Target, a MoaD/ThiS family protein from Bacteria: MKVSVHAFANLRDYAPAGGGKFELALADGATVADLLTALRIPAAVEAVMLVNGRRADTATRLSSDDEVTLFPPMEGG
Starting binder, an 88-residue minibinder: ESEEEIKKDLAEIFNTIIKMQEKRVKGDKKLRKKFAKFVKKAYREFEKLIEKNPSDTELAMRFINRIIDAFERVFGGDDDAFEEFFAQ

Modelled complex:
Amino acid sequence: MKVSVHAFANLRDYAPAGGGKFELALADGATVADLLTALRIPAAVEAVMLVNGRRADTATRLSSDDEVTLFPPMEGG
Amino acid sequence: ESEEEIKKDLAEIFNTIIKMQEKRVKGDKKLRKKFAKFVKKAYREFEKLIEKNPSDTELAMRFINRIIDAFERVFGGDDDAFEEFFAQ
Repeated sequence: MKVSVHAFANLRDYAPAGGGKFELALADGATVADLLTALRIPAAVEAVMLVNGRRADTATRLSSDDEVTLFPPMEGG
Repeated sequence: ESEEEIKKDLAEIFNTIIKMQEKRVKGDKKLRKKFAKFVKKAYREFEKLIEKNPSDTELAMRFINRIIDAFERVFGGDDDAFEEFFAQ
């Protein structure tokens, strides 16, 4: 399956093509954790994650054509 | 990163989140009207916030987080969440 990813700020550094917006191929049934692993985003890098505009966590399952947004953490978040 | 680049990044984050929420309301004519009204005011308030606080990324991200929370409440059935956002 493929998902769209939009990474912001320092998270753009993990984008494979050097842009902040790209598609990523994942195994069927993959989670946000699998997405982070595929992008080589270390566990020490905290991110706020949205899937289709909804708050997500690492256990959130992804579906084909999901839109995943990653940006730096906020205080209180 | 310059002050101008920080403001650009924050604006892009805000726009992206709004566009994602726009897709969520697209099949609901009544909710789209509430959305349009909310977004118009939210854009104006966000722009004022980043102009007055150009390097304060925490403040801008807190505003964005409040926006996300308001949408989650509205999509959970809390019809008043948009109005309550500005009452605070």

Every structure and every binding outcome described here is computed, not measured at the bench.

### Design 1: binder positions 62 and 65

The first design carries p.Arg62Lys/p.Asn65Phe, both on helix 3 of the binder. In the template, Arg62 only brushes the target's Met74 and Glu75. Asn65 does more: it hydrogen-bonds to the target's Arg55 and rests against Met74.

Computed binding stays about level, so the template is unchanged. Phe65 now lies against the target's Val48, Arg55, Phe71 and Met74, while Lys62 just grazes Met74. The binder's Asp69, however, loses its salt bridge with Arg55. Probably the added nonpolar contact is offset by the lost polar ones.

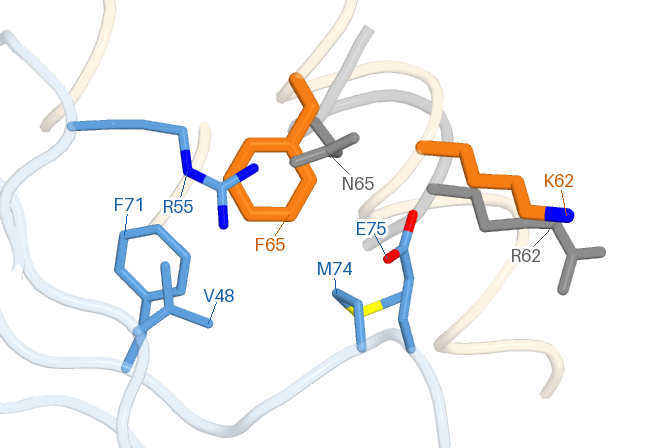
Binder mutations p.Arg62Lys/p.Asn65Phe, with the old side chains in gray, the new ones in orange and the target's Val48, Arg55, Phe71, Met74 and Glu75 in blue. These views use one predicted model apiece and draw its polar contacts as dashes; the description keeps to bonds found in a majority of the models.

### Design 2: binder positions 1 and 62

Next comes p.Glu1Lys/p.Arg62Glu. Glu1 sits in the loop at the start of the binder and has no lasting contact with the target. Arg62 is the same lightly engaged residue as before, and here its charge is reversed.

The predicted effect is neutral, and the template stays. Lys1 still touches nothing steadily, and Glu62 makes only glancing contact with the target's Met74, Glu75 and Gly76. A negative charge near Glu75 sounds unfavorable, but with contacts this light it may matter little.

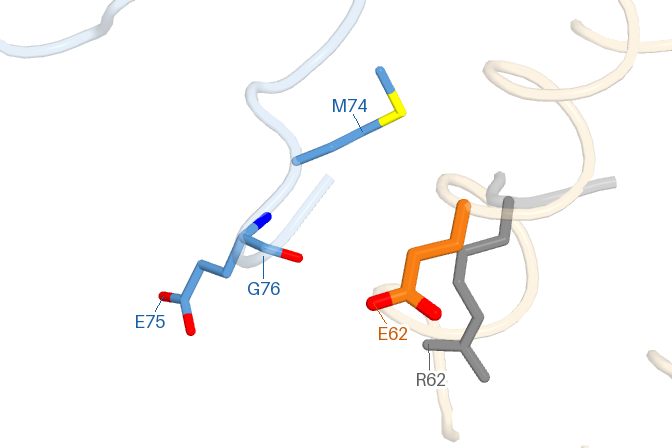
Binder mutation p.Arg62Glu, shown with the target's Met74, Glu75 and Gly76.

### Design 3: binder positions 16 and 61

This design has p.Thr16Ile/p.Met61Val. Thr16, on helix 1, leans on the target's Phe8. Met61, on helix 3, covers the target's Phe71 and Met74.

By the model, it is neither more nor less likely to bind, so the template holds. Ile16 keeps Phe8 and adds the target's His6. Val61 keeps Met74 but lets go of Phe71, as might be expected of a smaller side chain. A gain on one helix and a loss on the other may roughly cancel.

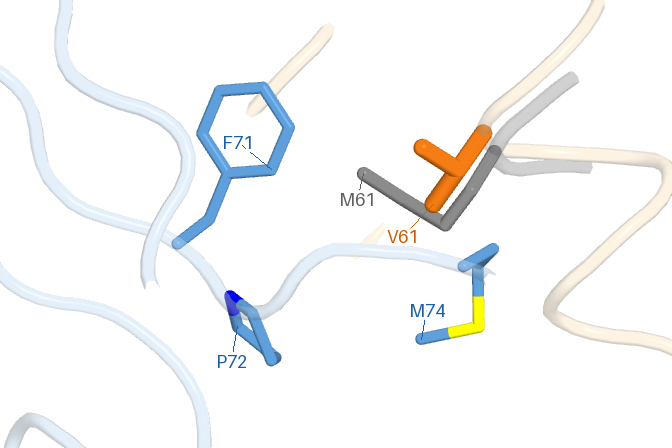
Binder mutation p.Met61Val, shown with the target's Phe71, Pro72 and Met74.

### Design 4: binder positions 61 and 68

Now p.Met61Phe/p.Ile68Glu. Met61 still covers Phe71 and Met74 of the target. Ile68, further along helix 3, sits against the target's Leu50 and Arg55.

Predicted affinity decreases, and the template is kept. The model doesn't settle on a trustworthy bound arrangement, so there are no new contacts to interpret. A likely contributor is Glu68, which puts a charge where a nonpolar side chain had met Leu50. Phe61 came along with it, though, so the blame can't be assigned.

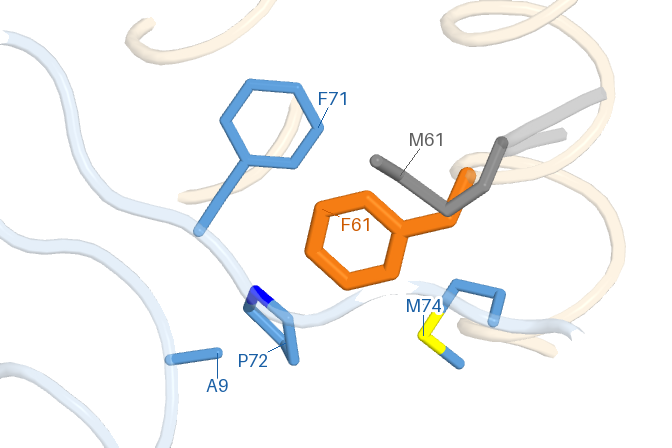
Binder mutation p.Met61Phe, shown with the target's Ala9, Phe71, Pro72 and Met74.

### Design 5: binder positions 13 and 61

Here the mutations are p.Ile13Tyr/p.Met61Trp. Ile13, on helix 1, packs between the target's Phe8 and Phe71. Met61 is in its usual place over Phe71 and Met74.

Computed binding barely moves, and the template remains. Tyr13 holds both phenylalanines and adds the target's Thr69. Trp61 reaches Phe8, Ala9, Phe71 and Pro72, but gives up Met74. The larger aromatic groups do find partners; the contacts don't show why that brings no benefit.

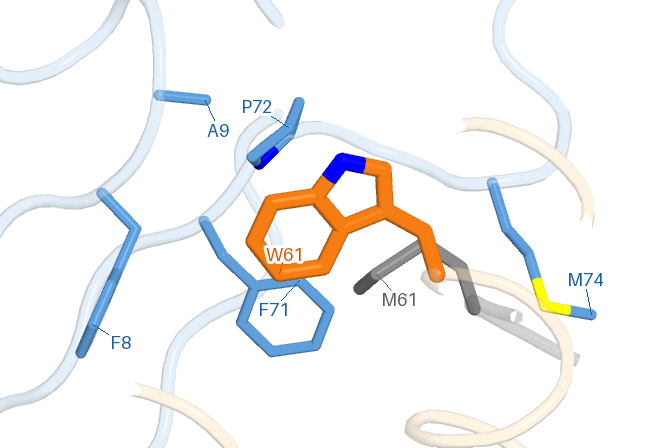
Binder mutation p.Met61Trp, shown with the target's Phe8, Ala9, Phe71, Pro72 and Met74.

### Design 6: binder position 20

A single mutation this time: p.Met20Gln. Met20 is on helix 1, where it lies against the target's Asn52, Gly53 and Glu67, a largely polar neighborhood.

Predicted affinity increases, and this design becomes the template. Gln20 stays against Gly53 and forms a hydrogen bond with the target's Thr69. The binder's Glu72 also comes to rest on Arg55. Since nothing else was mutated, the gain belongs to position 20, and the likely reason is that a polar side chain suits these polar neighbors better than methionine does.

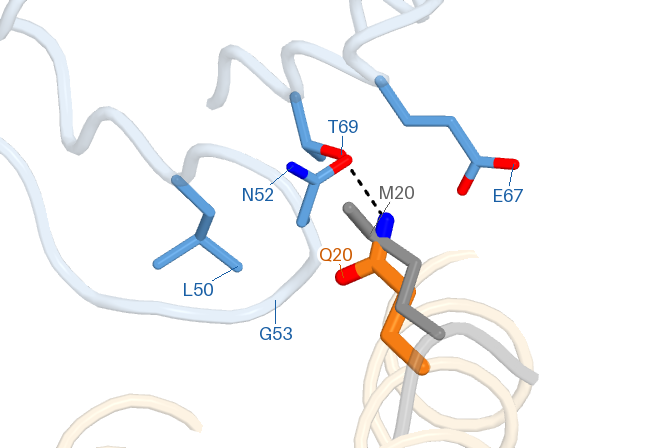
Binder mutation p.Met20Gln, shown with the target's Leu50, Asn52, Gly53, Glu67 and Thr69.

### Design 7: binder positions 13 and 24

On the new template we try p.Ile13Tyr/p.Arg24Lys. Ile13 now touches the target's Phe8. Arg24, on helix 1, hydrogen-bonds to the backbone of the target's Gly53 and packs along Arg54, despite their like charges.

The design is much less likely to bind, by the model, and the template stays. No reliable pose emerges. Lysine keeps the positive charge, so charge alone can't explain the fall. Tyr13 was tolerated in design 5, alongside another mutation, but here the two changes can't be separated.

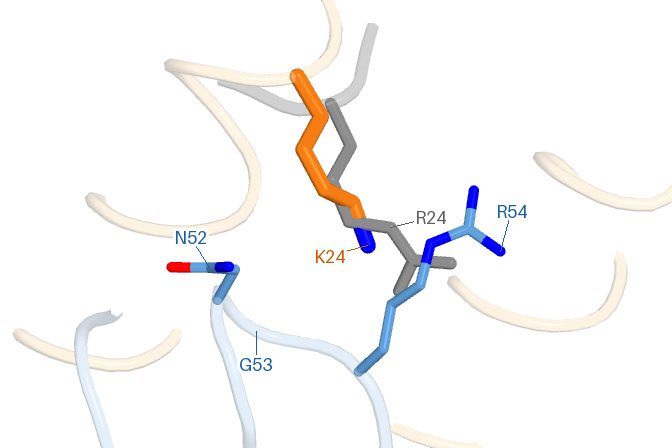
Binder mutation p.Arg24Lys, shown with the target's Asn52, Gly53 and Arg54.

### Design 8: binder positions 21 and 58

This one is p.Gln21Ile/p.Glu58Gln. The side chain of Gln21, on helix 1, hydrogen-bonds to the backbone of the target's Gly53. Glu58, on helix 3, packs against the target's Met74.

The predicted effect is negative, and we keep the template. Again the model offers no dependable pose. Isoleucine can't make the hydrogen bond that Gln21 made, which is a plausible reason, though Gln58 may share in the loss.

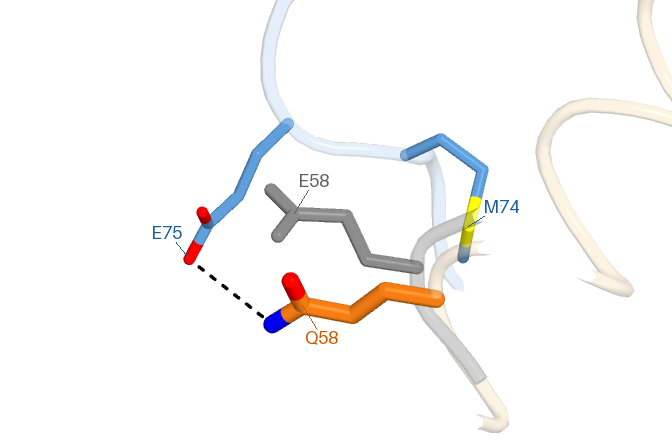
Binder mutation p.Glu58Gln, shown with the target's Met74 and Glu75.

### Design 9: binder positions 12 and 72

Two charge reversals: p.Glu12Arg/p.Glu72Arg. Glu12, on helix 1, packs on the target's Phe8, with the target's Arg12 in the same region. Glu72, on helix 3, rests on the target's Arg55.

Computed binding goes down sharply, and the template is untouched. There is no confident arrangement to examine. The probable reason is repulsion, because both mutations add positive charge to a binder facing several target arginines. Which one costs more is unknown.

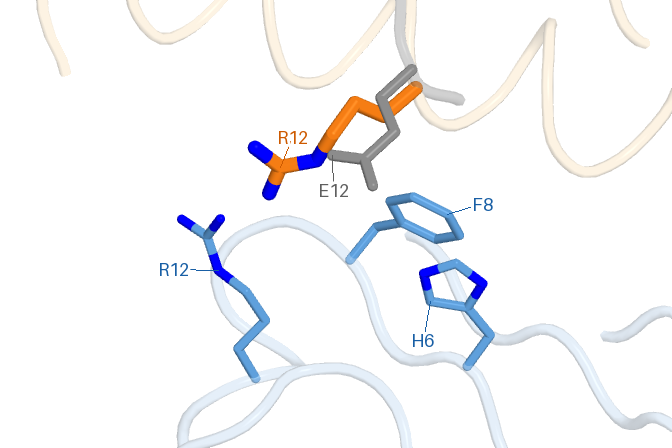
Binder mutation p.Glu12Arg, shown with the target's His6, Phe8 and Arg12.

### Design 10: binder positions 1 and 57

Next, p.Glu1Gln/p.Thr57Gly. Neither old residue has a steady contact with the target: Glu1 is in the opening loop, and Thr57 is on helix 3.

The predicted effect is positive, and both mutations enter the template. Yet the interface hardly changes. Gln1 skims the target's Arg12, and Gly57 touches nothing lasting. Glycine usually makes a helix less stable, so the gain isn't an obvious one. The contacts don't explain it, nor do they say which mutation helps.

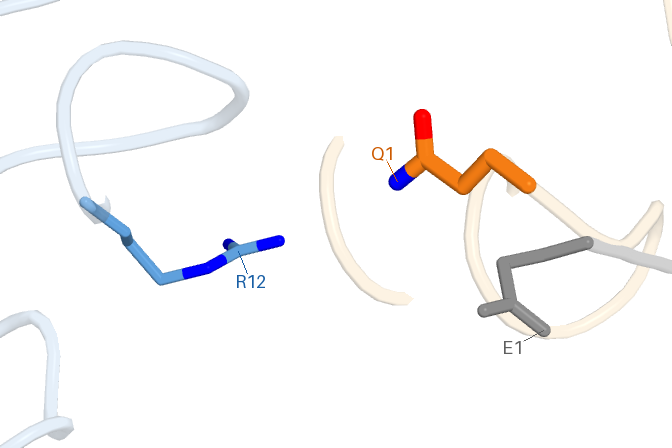
Binder mutation p.Glu1Gln, shown with the target's Arg12.

### Design 11: binder positions 17 and 19

The pair is p.Ile17Val/p.Lys19Arg, both on helix 1. Ile17 packs on the target's Leu50 and Phe71. Lys19 has no steady partner.

This design is more likely to bind, by the model, and becomes the template. Val17, being smaller, makes only light contact with Leu50 and Phe71. Arg19 forms a salt bridge with the target's Glu67, and the binder's Met61 regains Met74. The new pairing of opposite charges may account for the gain, but the two mutations weren't tested apart.

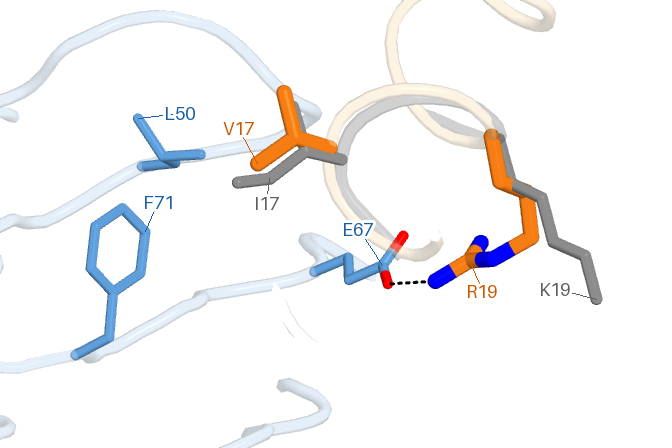
Binder mutations p.Ile17Val/p.Lys19Arg, shown with the target's Leu50, Glu67 and Phe71.

### Design 12: binder positions 17 and 20

Both sites have been mutated before, and now we try p.Val17Tyr/p.Gln20Arg. Val17 lightly touches Leu50 and Phe71. Gln20 packs on the target's Gly53 and Glu67 and hydrogen-bonds to Glu67 and Thr69.

Predicted affinity decreases by a wide margin; the template stands. Oddly, the new side chains look well occupied. Tyr17 lies on Leu50, while Arg20 keeps Gly53 and Thr69 and gains a salt bridge with Glu67. Elsewhere, Met61 loses Met74 and Ile68 trades Leu50 for Phe71. These contacts don't account for so large a drop.

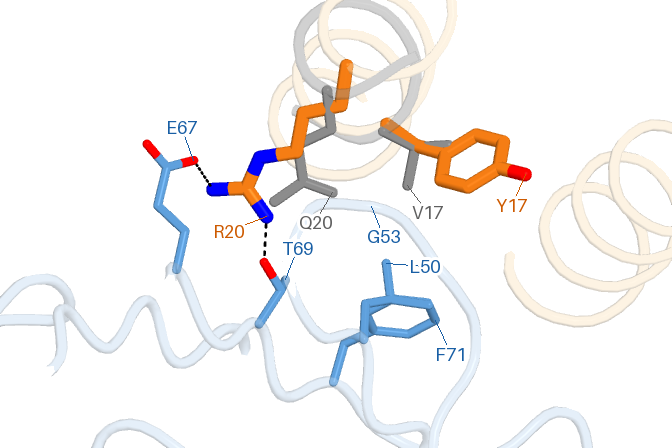
Binder mutations p.Val17Tyr/p.Gln20Arg, shown with the target's Leu50, Gly53, Glu67, Thr69 and Phe71.

### Design 13: binder positions 61 and 65

Back on helix 3, we have p.Met61Val/p.Asn65Leu. Met61 packs on Phe71 and Met74, and Asn65 hydrogen-bonds to the target's Arg55.

Computed binding goes up, and the pair joins the template. Val61 holds Phe71 and Met74 and adds the target's Pro73. Leu65 packs on Val48 and Arg55. Glu72 gains a salt bridge with Arg54, though Asp69 loses its own with Arg55, and Arg24 its hydrogen bond to Gly53. Better nonpolar packing probably outweighs these polar losses, with credit shared between the two mutations.

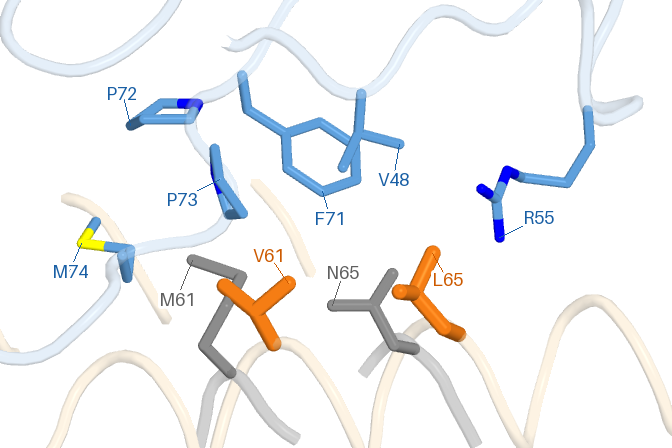
Binder mutations p.Met61Val/p.Asn65Leu, shown with the target's Val48, Arg55, Phe71, Pro72, Pro73 and Met74.

### Design 14: binder position 58

One mutation: p.Glu58Gly. Glu58 shares a backbone-to-backbone hydrogen bond with the target's Met74, and its side chain packs on Met74 and Glu75.

The design is more likely to bind, by the model, and it is the new template. Gly58 keeps the backbone hydrogen bond, and the binder's Arg62 now forms a salt bridge with Glu75. Removing a negative charge beside Glu75 is a likely reason. Gln58 in design 8 removed it too, but alongside p.Gln21Ile, so that wasn't a clean test.

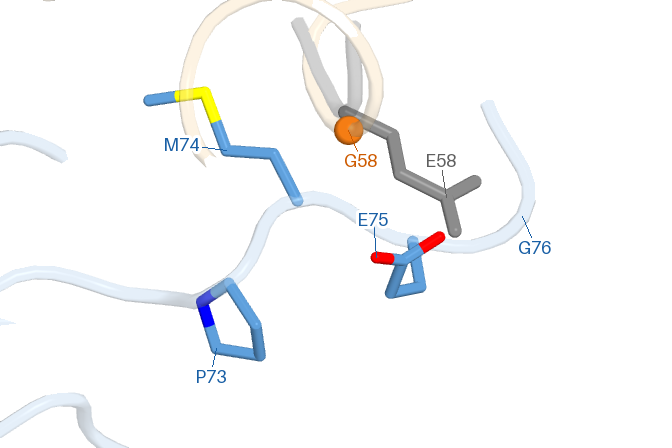
Binder mutation p.Glu58Gly, shown with the target's Pro73, Met74, Glu75 and Gly76.

### Design 15: binder position 16

Here p.Thr16Ile returns, this time alone. Thr16 still packs on the target's Phe8.

The model sees no real difference, so the template is retained. Ile16 again adds His6 to Phe8. Around it, the binder's Gln1 and Asp9 pick up some contacts near Phe8 and Ala9, while Gln20 loses its hydrogen bond to Thr69 and Lys23 its salt bridge with Glu67. The extra nonpolar contact is probably balanced by those losses.

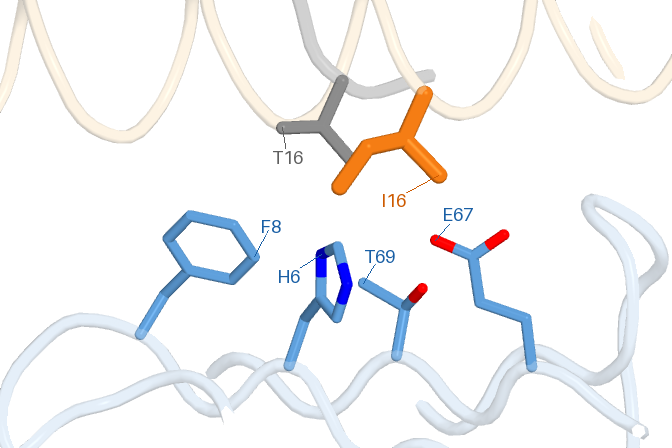
Binder mutation p.Thr16Ile, shown with the target's His6, Phe8, Glu67 and Thr69.

### Design 16: binder positions 9 and 12

The mutations are p.Asp9Lys/p.Glu12Asp, both on helix 1. Asp9 packs on the target's Ala9 and forms a salt bridge with the target's Arg12. Glu12 packs on Phe8.

Computed binding falls steeply, and the template is kept. Lys9 has no steady contact, and the shorter Asp12 hardly reaches Phe8. Arg62 also loses its salt bridge with Glu75. Placing a positive charge near the target's Arg12 is the likeliest harm, although Asp12 may add to it.

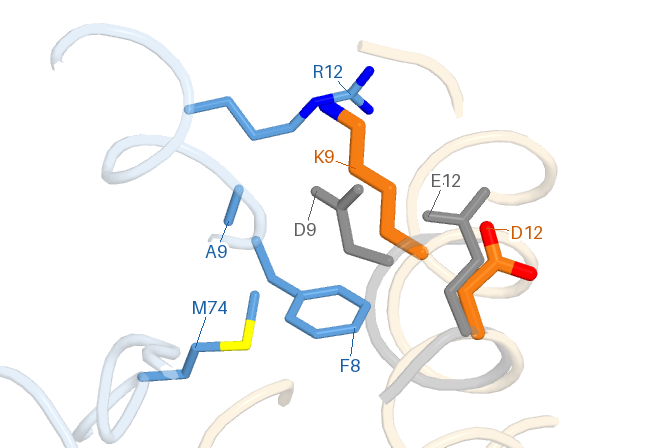
Binder mutations p.Asp9Lys/p.Glu12Asp, shown with the target's Phe8, Ala9, Arg12 and Met74.

### Design 17: binder positions 57 and 61

Now p.Gly57Arg/p.Val61Leu, on helix 3. Gly57 lies close to the target's Pro73 and Met74, touching them lightly. Val61 packs on Phe71, Pro73 and Met74.

The predicted effect is strongly negative, and neither mutation is kept. Leu61 still covers Phe71 and Met74, swapping Pro73 for Pro72. Arg57 finds only slight contact with Ala9 and Gly76, and Arg62 loses its salt bridge with Glu75. A bulky residue may simply crowd the spot where glycine sat, but the test is a joint one.

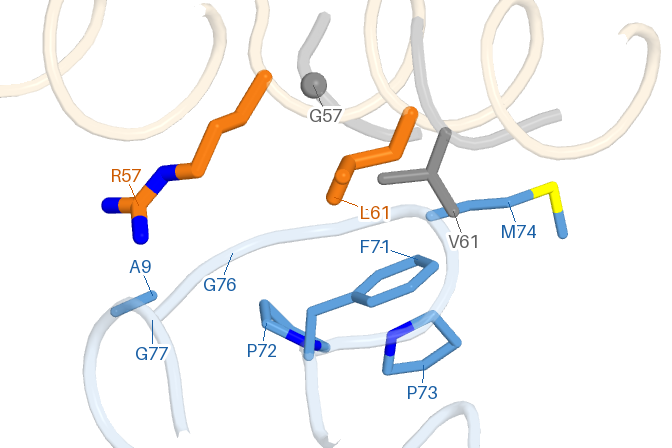
Binder mutations p.Gly57Arg/p.Val61Leu, shown with the target's Ala9, Phe71, Pro72, Pro73, Met74, Gly76 and Gly77.

### Design 18: binder positions 6 and 57

This design has p.Ile6Phe/p.Gly57Ser. Ile6, near the start of helix 1, has no steady contact with the target, and Gly57 is as before.

By the model, binding becomes far less likely, and the template survives. Both new residues actually pack on the target's Met74. Meanwhile, Asp9 loses Ala9 and Arg62 loses its salt bridge with Glu75. Added bulk near Met74 may disturb those neighbors, but neither mutation can be singled out.

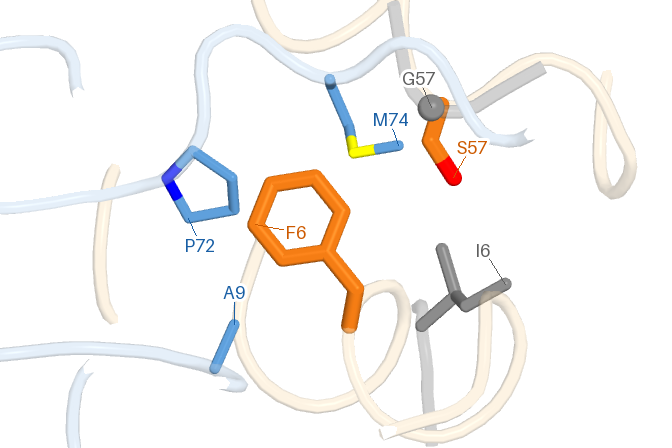
Binder mutations p.Ile6Phe/p.Gly57Ser, shown with the target's Ala9, Pro72 and Met74.

### Design 19: binder position 24

Finally, p.Arg24Ala, on its own. Arg24 packs along the target's Arg54, with the two positive charges close together.

Predicted affinity decreases, and the template stays as it was. Ala24 has no steady contact. Gln20 and Ile68 pick up some of the slack, touching Asn52, Gly53 and Arg54, but not enough to compensate. The packing of the long arginine side chain seems to be worth more than relief from the like charge.

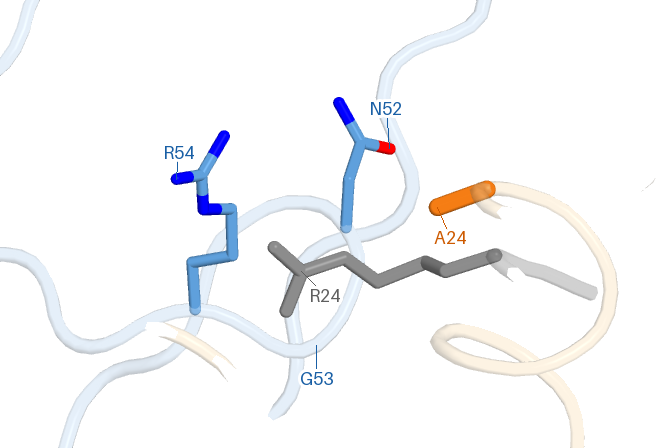
Binder mutation p.Arg24Ala, shown with the target's Asn52, Gly53 and Arg54.

### Where the template ends up

The overall best is design 14, predicted to bind far better than the starting binder. It carries p.Glu1Gln/p.Ile17Val/p.Lys19Arg/p.Met20Gln/p.Thr57Gly/p.Glu58Gly/p.Met61Val/p.Asn65Leu.

Final binder: QSEEEIKKDLAEIFNTVIRQQEKRVKGDKKLRKKFAKFVKKAYREFEKLIEKNPSDGGLAVRFILRIIDAFERVFGGDDDAFEEFFAQ

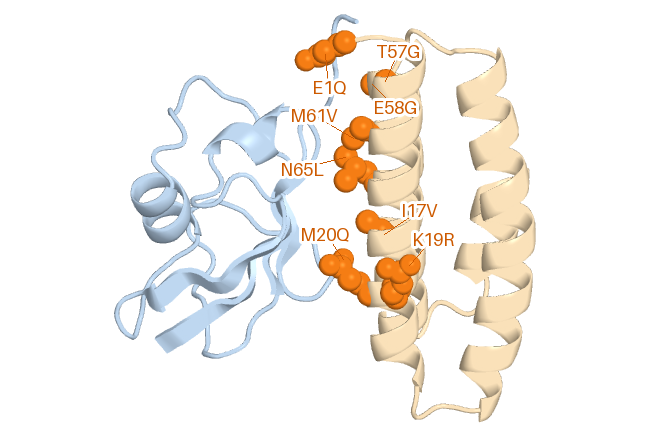
The whole final complex, with the target in pale blue, the binder in pale orange and the side chains that differ from the start as orange spheres.

### What this target wants from a binder

The predictions favor a nonpolar center. Binder positions 13, 61, 65 and 68 face the target's Phe8, Val48, Leu50, Phe71 and Met74. Valine at 61 and leucine at 65 do well together, and isoleucine serves at 13 and 68. Extra size isn't reliably rewarded: larger side chains at 13, 17 and 61 never improved the prediction, though all were tested in pairs.

Around that center, charge should complement the target. Acidic residues at 9, 12 and 72 suit its arginines, and the designs that reversed these charges fell sharply, always with a second mutation present. Arginine at 19 can pair with Glu67, and arginine at 62 with Glu75.

Glutamine at 20 is clearly favored over methionine, and glutamine at 21 is worth keeping for its hydrogen bond to Gly53. Arginine at 24 should stay, since alanine alone does worse.

Near Met74, keep the binder small. Glycine at 58 helps by itself; glycine at 57 looks favorable, but was only ever tested in company. Avoid adding positive charge opposite the target's arginines, bulk at 57, or a charged residue at 68, bearing in mind that the last two warnings also rest on paired mutations.